# Side-chain preferences of a nanobody against a Bacillus coahuilensis protein

The site on this cytosolic protein from Bacillus coahuilensis poses a mixed chemical problem: a binder must cover phenylalanines and methionines on a helix and neighbouring strands while accommodating the charged and polar groups among them. All structures and changes in binding described here were computed, and none was measured.

Target sequence: MAFRDMFRRFQQECETSDHHKENTLQTHYYKASVDHVFQSVESLIKANGYTIQTVSKEHGEIMAGKGKVFLVSTILVLRPFEVAVDFKLTTDKGSLTGAYPKLRGEIEEFYKMLDKDLTLVKR

Starting nanobody: QVQLVESGGGSVQAGGSLRLSCAASGKTYSIIYMGWFRQAPGKEREGVAALQTVIGSTYYADSVKGRFTVSLDNAKNTVYLQMNSLKPEDTALYYCAAFVLLGRGRGRGYETDYWGQGTQVTVSA

Here is the predicted structure of the unmutated complex.
């Protein structure tokens, strides 16, 4: 029995990726320093009511929570001034009515806020 | 690289209580779940309880709901299992486990588990 079997079947999640089927959930890339990107992601997470638990610049990760929603942001440096930002939101089934659309809407809002603060690079 | 050390096992009579502890050390910031499994002789290892380290969600096996409570002390990186109303069928080797996930935002999460060596719980009729 894998450890994930204790919890994964009770969860719903929404995440971004380079080739996501939904266009609004495809990974955003920014022309910015990695430090500026971290600062912008930390600021938007806090502004949206999340409490940050972990910031790891070494692993390019930020972990945060808001109520029953667990957030992970992944920040990857591809080359100088080209930085990818991804999000994954997870919640338990039944904890939010219509959870997936709500999680998707939060990610779409995160990217809108980042796009205003940073220069989006089409990839 | 996470190390887990269990303690608190022992022998009690049915109806008694025990509290297990599991101290985590190493790269503990990457742990997103901690929990307890058990294995009785001749049986498969089964999940007992788990806790999400950030939002505090808990998960229990049906056989222990209402009797067992999992909790976390973040300052000590220590997870506990309070076991009340113990039954002979709770007799098992209890393992602490930690679930680590890195890099998941790109849809390519790296998942791994770390396990302790176990602590024996024996419940006599």
């Amino acid at each position: 029995m894998a450890f994930r079997d204790m919890f994964r079947r009770f969860q719903q999640e929404c995440e971004t990726s380079d080739h996501h089927k939904e266009n609004t959930l495809q990974t955003h890339y920014y022309k910015a320093s990695v430090d500026h990107v971290f600062q912008s992601v930390e600021s938007l997470i806090k502004a949206n009511g999340y409490t940050i638990q972990t910031v790891s610049k070494e692993h390019g990760e930020i972990m945060a929570g808001k109520g029953k929603v667990f957030l992970v942001s992944t920040i990857l440096v591809l080359r100088p001034f080209e930085v990818a930002v991804d999000f994954k939101l997870t919640t338990d089934k039944g904890s939010l009515t219509g959870a997936y659309p709500k999680l998707r809407g939060e990610i779409e809002e995160f990217y809108k806020m980042l796009d205003k603060d940073l220069t989006l690079v089409k990839r | 690289q996470v190390q887990l050390v269990e303690s608190g096992g022992g022998s009690v009579q049915a109806g008694g209580s025990l509290r297990l502890s599991c101290a985590a050390s190493g790269k503990t910031y990457s742990i997103i779940y901690m929990g307890w499994f058990r294995q009785a002789p001749g049986k498969e290892r089964e999940g007992v309880a788990a806790l999400q380290t950030v939002i505090g969600s808990t998960y229990y096996a049906d056989s222990v709901k209402g009797r067992f409570t999992v909790s976390l002390d973040n300052a000590k990186n220590t997870v506990y299992l309070q076991m009340n109303s113990l039954k002979p069928e709770d007799t098992a080797l209890y393992y602490c486990a930690a679930f680590v996930l890195l890099g998941r935002g790109r849809g390519r999460g790296y998942e791994t588990d770390y396990w302790g060596q176990g602590t024996q719980v024996t419940v006599s009729a």

Numbering is sequential along each chain and follows no antibody scheme. Mutations were always in the binder, and each trial was built on and compared with the incumbent, the best design so far.

## CDR2 and the strand surface

Scoring V54->Q/R106->K suggested much poorer binding. Binder V54 had rested against target Q53, A64 and F70, and binder R106 against target L76. The variant could not be placed reliably, although a polar amide may have suited the largely nonpolar patch less than valine did.

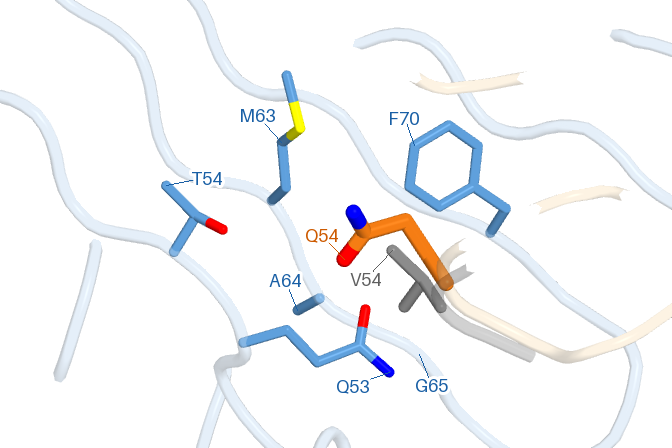
V54->Q near target Q53, A64 and F70, with the old side chain gray, the new one orange and target residues blue. Each close-up shows one of several predicted models, with close polar atoms joined by dashes; a bond that most other predictions lack is treated as absent in the text.

The binder with V54->M/I55->E was predicted to underperform the incumbent badly. Binder I55 had covered target K68, V69 and F70, and the variant had no dependable pose. Despite the nearby lysine, glutamate may have been costly against this hydrophobic surface, as may the longer methionine.

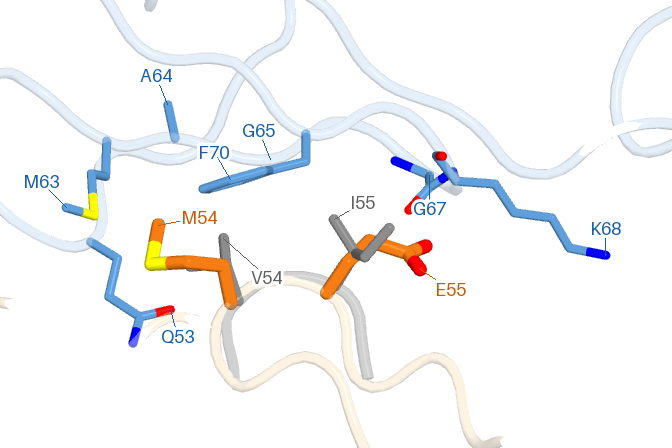
V54->M/I55->E laid onto the earlier pose, near target A64, K68 and F70.

## The helix and CDR3

With Y33->D/G103->L/G105->Y introduced, predicted affinity fell. Binder Y33 had contacted target F3 and F7 and hydrogen-bonded to Q11, whereas the short aspartate kept only F3. The glycines' backbone hydrogen bonds to target E61 and T74 also disappeared, and the new leucine's contact with target V72 and T74 apparently did not compensate.

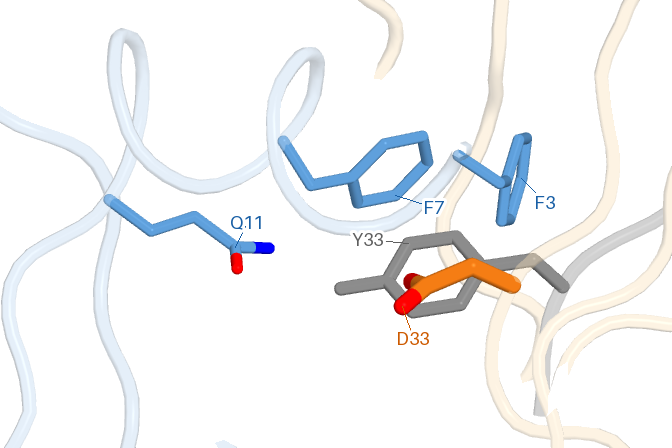
Y33->D beside target F3, F7 and Q11.

A98->P/L102->Y likely made a far poorer binder. Binder A98 had grazed target F3, and binder L102 had lain against target E61. No reliable complex emerged, leaving backbone strain from proline and crowding by tyrosine as possible causes.

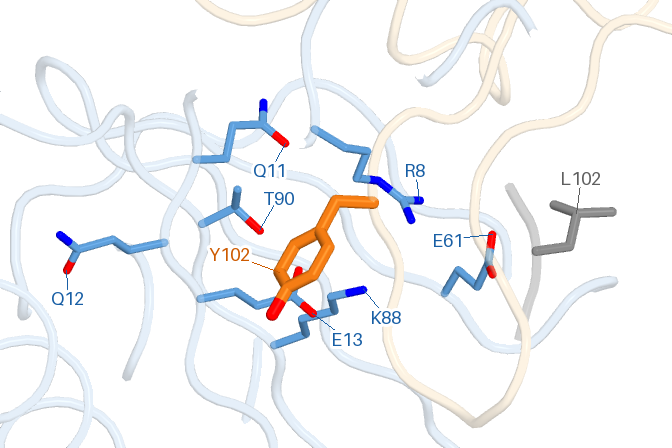
L102->Y laid onto the earlier pose, near target Q11, E61 and K88.

## CDR1 and CDR2 along the strands

The K27->H/I55->K mutations severely compromised predicted affinity and left the pose uncertain. Binder K27 had only brushed target H59, so suspicion fell more on position 55, where a charge again replaced the isoleucine covering target V69 and F70.

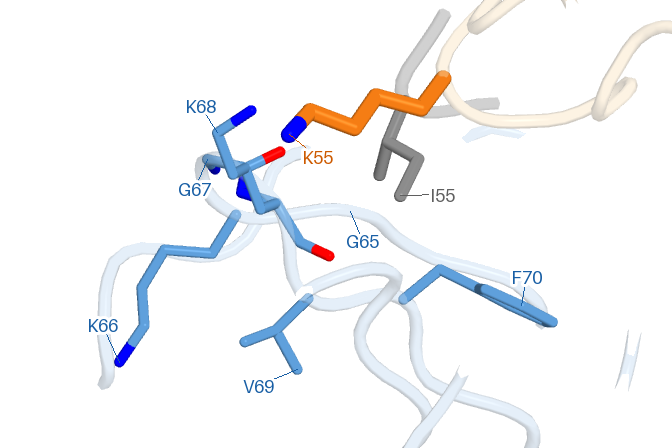
I55->K beside target K68, V69 and F70.

When Y29->S/V54->G was applied, computed binding went down sharply, with no trustworthy pose. Binder Y29 had contacted target T54 and S56 and hydrogen-bonded to H59. Both replacements were smaller, and glycine left no side chain to cover target A64 and F70.

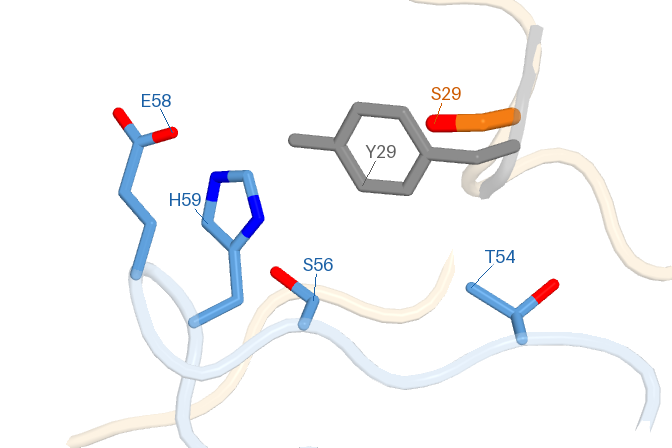
Y29->S near target T54, S56 and H59.

## CDR3 and the neighbouring loops

Scoring I55->T/G109->F suggested better binding, and this variant became the incumbent. Threonine retained target K68 and F70 but lost V69. Where glycine had made no stable contact, binder F109 spread over target E15, T74, D86, F87 and K88. Binder R104 also gained a salt bridge to target D18. The ring's added coverage plausibly drove the gain, though it was not tested alone.

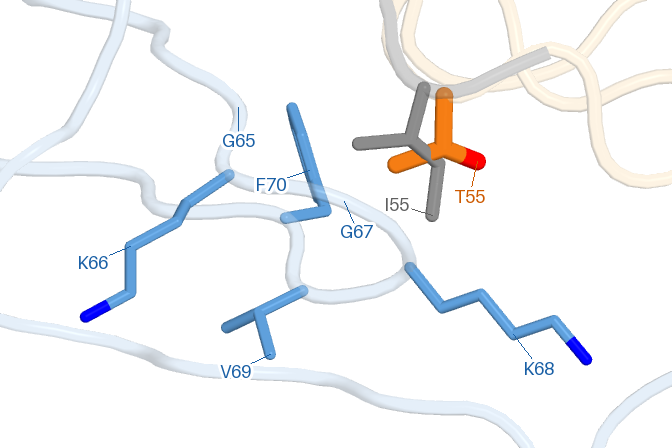
I55->T beside target K68, V69 and F70.

The binder with Y59->E/G107->Y was predicted to fall far short of the incumbent and could not be positioned reliably. Binder Y59 had touched target F7 and F10 and hydrogen-bonded to Q11 and D92, a carboxylate that glutamate would be expected to repel. Binder G107 had made a backbone hydrogen bond with target D18, possibly in a conformation favoring glycine.

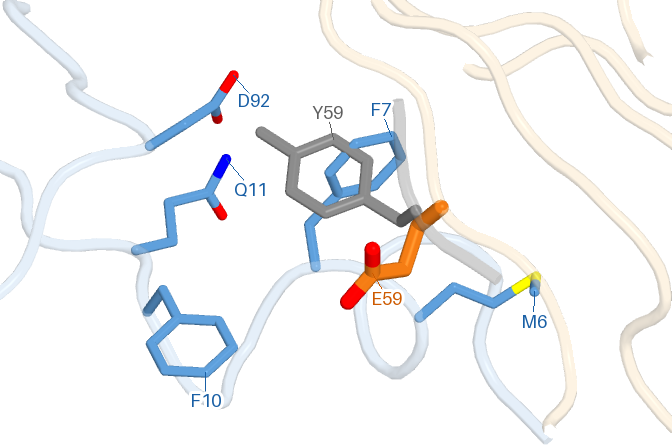
Y59->E near target F7, Q11 and D92.

With Y29->F/F99->L/T112->D introduced, predicted affinity rose, and all three were carried forward. Binder F29 still contacted target H59, without the hydrogen bond. Binder L99 kept target F3 and R4 but lost F7, while position 112 had no persistent contact before or after. A new salt bridge from binder E111 to target R4 may have helped, but the mutated residues' own contacts did not explain the gain.

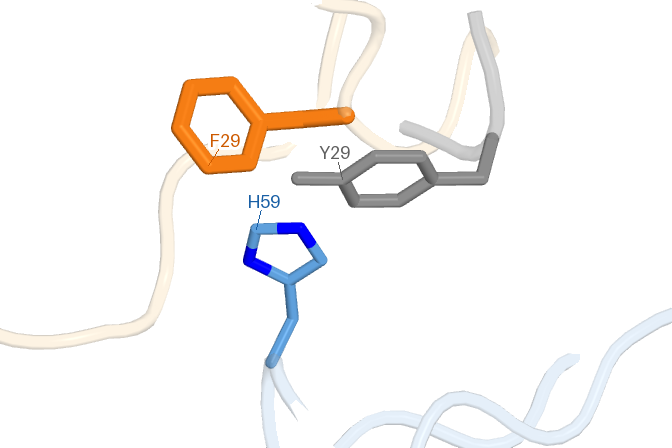
Y29->F beside target H59, with the old binder laid onto the new pose.

## CDR1 and CDR2 between helix and strands

Y33->D/Q52->L/S57->G likely gave a much poorer binder. Aspartate kept the hydrogen bond to target Q11 but again lost F7. Position 52 left target F70, and glycine removed the serine's hydrogen bond to target D92. Binder Y59 also lost target F7 and Q11, suggesting a wider loosening of the interface.

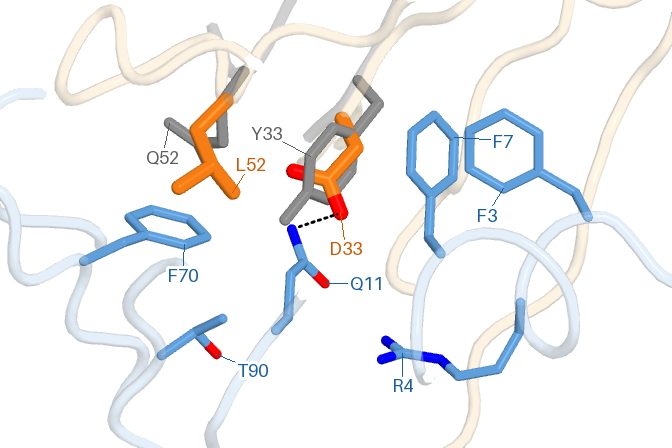
Y33->D/Q52->L near target F3, F7, Q11 and F70.

The F29->V/T55->I mutations boosted predicted affinity and produced a new incumbent. The restored isoleucine regained target V69, while valine only skimmed target T54, S56, H59 and M63. Binder K27 gained a salt bridge to target E61, although binder S57 lost its bond to target D92. Fuller hydrophobic coverage at 55 may have contributed, and an aromatic ring at 29 appeared dispensable.

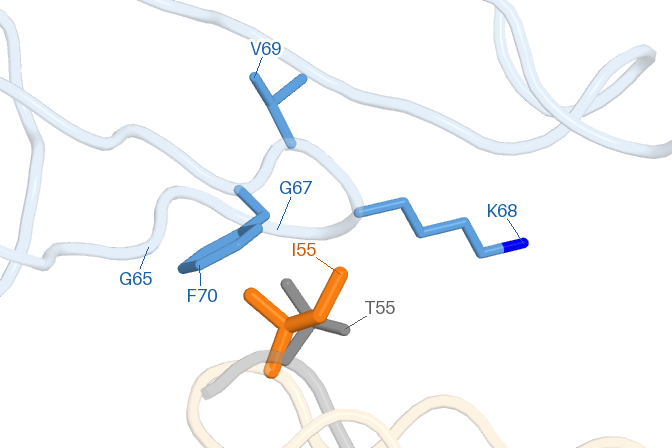
T55->I beside target K68, V69 and F70.

When K27->R/R108->Y was applied, computed binding stayed about flat, and the incumbent was retained. Arginine reproduced the lysine's contact with target H59 and salt bridge to E61, consistent with either cation serving there. Position 108 only grazed target S17 in both designs.

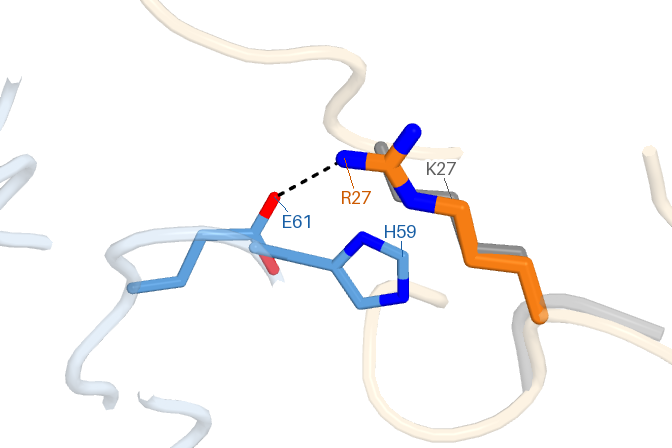
K27->R beside target H59 and E61.

## Contacts around target F3, F7 and F70

Scoring I55->P/R108->Q/D113->P suggested far poorer binding. Binder P55 only brushed target G67 and F70, binder T53 lost its backbone hydrogen bond to target Q53, and position 108 lost its slight contact. Binder P113 still touched target F3 but lacked the aspartate's hydrogen bond to that residue's backbone. The prolines may have distorted their loops.

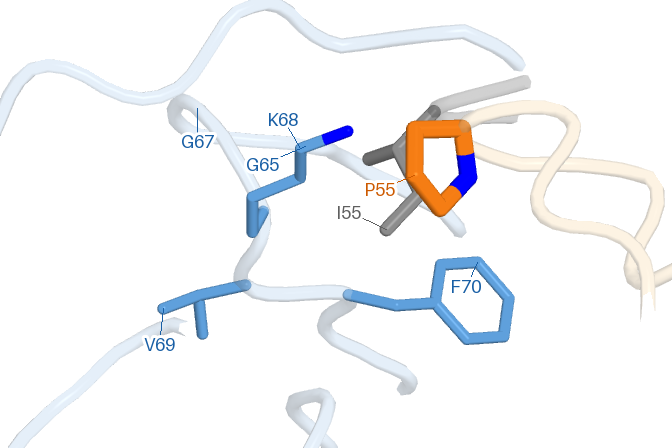
I55->P near target G67, V69 and F70.

The binder with I31->F/A50->F/Y59->R was predicted to underperform the incumbent by a wide margin. Binder R59 formed a salt bridge with target D92 but gave up F7 and Q11. Binder F50 kept target F3 and F7 but lost M6, perhaps being too bulky for the alanine's place. Position 31 remained marginal to target M63.

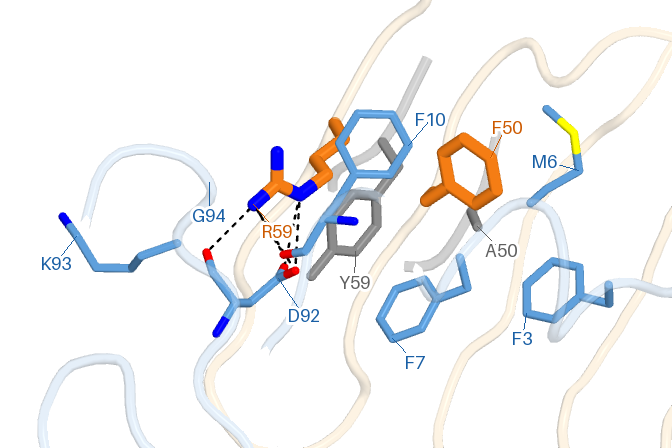
Y59->R/A50->F near target F3, M6, F7 and D92.

With I32->V/D113->S introduced, predicted affinity fell. Valine preserved the isoleucine's contacts with target M63 and F70, whereas serine lost the hydrogen bond to the backbone of target F3 and most contact with it. Position 113 was therefore the likelier cause, though valine's smaller volume could also have mattered.

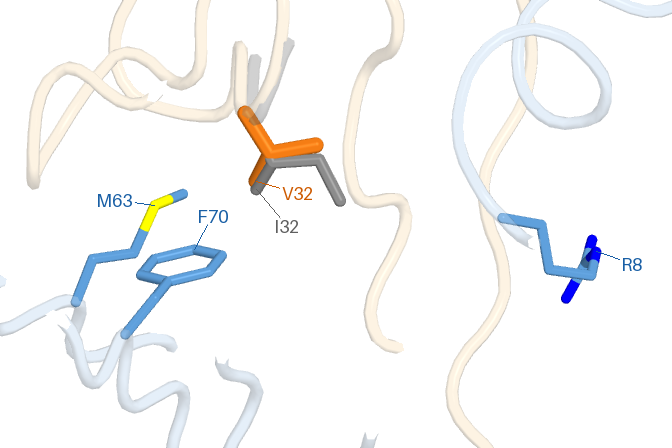
I32->V beside target M63 and F70.

Y59->F/G107->Y/D113->R likely yielded a poorer binder. Binder F59 contacted target M6 and F7 but, lacking a hydroxyl, no longer bonded to Q11 or D92. Binder Y107 lost the backbone bond to target D18, and binder R113 left target F3 for M1. Each mutation thus removed hydrogen bonding, and any could have contributed.

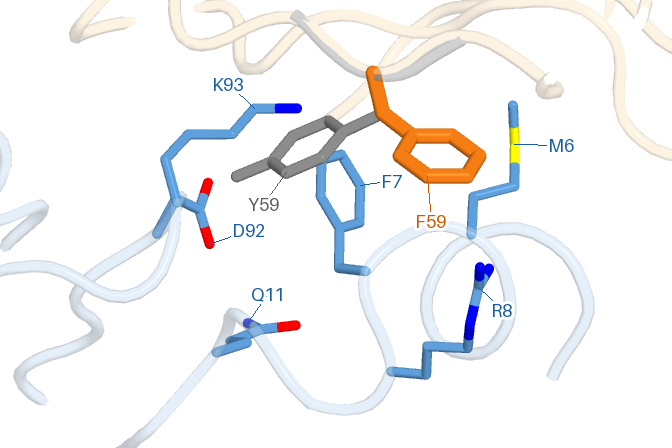
Y59->F near target M6, F7, Q11 and D92.

The T53->H/A98->I mutations heavily compromised predicted affinity. Histidine lost the backbone hydrogen bond to target Q53, while position 98 still only grazed target F3. Binder K27 and I32 also lost target E61 and M63, respectively, suggesting that the larger side chains had shifted neighbouring loops.

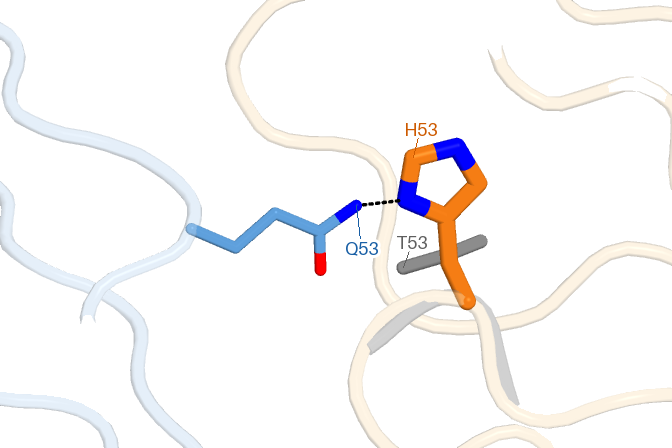
T53->H beside target Q53.

When Y33->Q/L101->V was applied, computed binding dropped steeply. Glutamine still touched target F3 and F7, but its hydrogen bond went to the F3 backbone instead of Q11. Valine largely gave up the leucine's contacts with target E61 and M63. Binder Y59 also lost its bonds to target Q11 and D92, so the damage appeared to extend beyond the mutated positions.

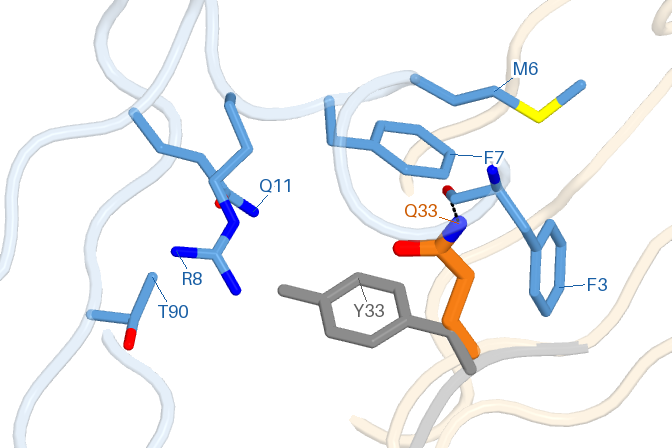
Y33->Q near target F3, F7 and Q11.

## The resulting interface

The best design was the incumbent established by F29->V/T55->I. It differed from the start by Y29->V/F99->L/G109->F/T112->D, had a confidently modelled interface and was predicted to bind far better.

Final sequence: QVQLVESGGGSVQAGGSLRLSCAASGKTVSIIYMGWFRQAPGKEREGVAALQTVIGSTYYADSVKGRFTVSLDNAKNTVYLQMNSLKPEDTALYYCAALVLLGRGRGRFYEDDYWGQGTQVTVSA

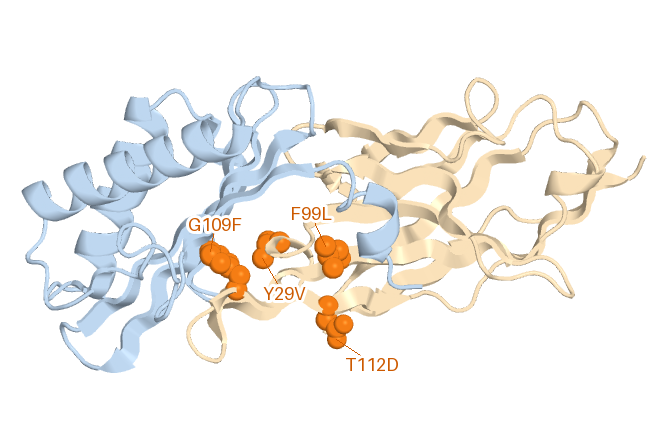
The final complex, with the target pale blue, the binder pale orange and side chains that differ from the start as orange spheres.

Because mutations came in groups, individual preferences remained inferences. The predictions favored hydrophobic cover on both main patches: binder F37, a small A50 and L99 against the helix bearing target F3 and F7, and binder I32, V54 and I55 around target F70. They favored tyrosines at binder 33 and 59, whose rings met target F7 while hydrogen bonds reached Q11 and, from 59, D92. Phenylalanine at binder 109 added coverage near target T74 and K88.

Among polar contacts, the predictions favored lysine or arginine at binder 27 opposite target E61, aspartate at 113 for the target F3 backbone, and retention of binder T53 and G107 with their backbone hydrogen bonds. They weighed against charge or proline at binder 55, replacing V54 or either tyrosine, and added bulk at 50, 53 or 98.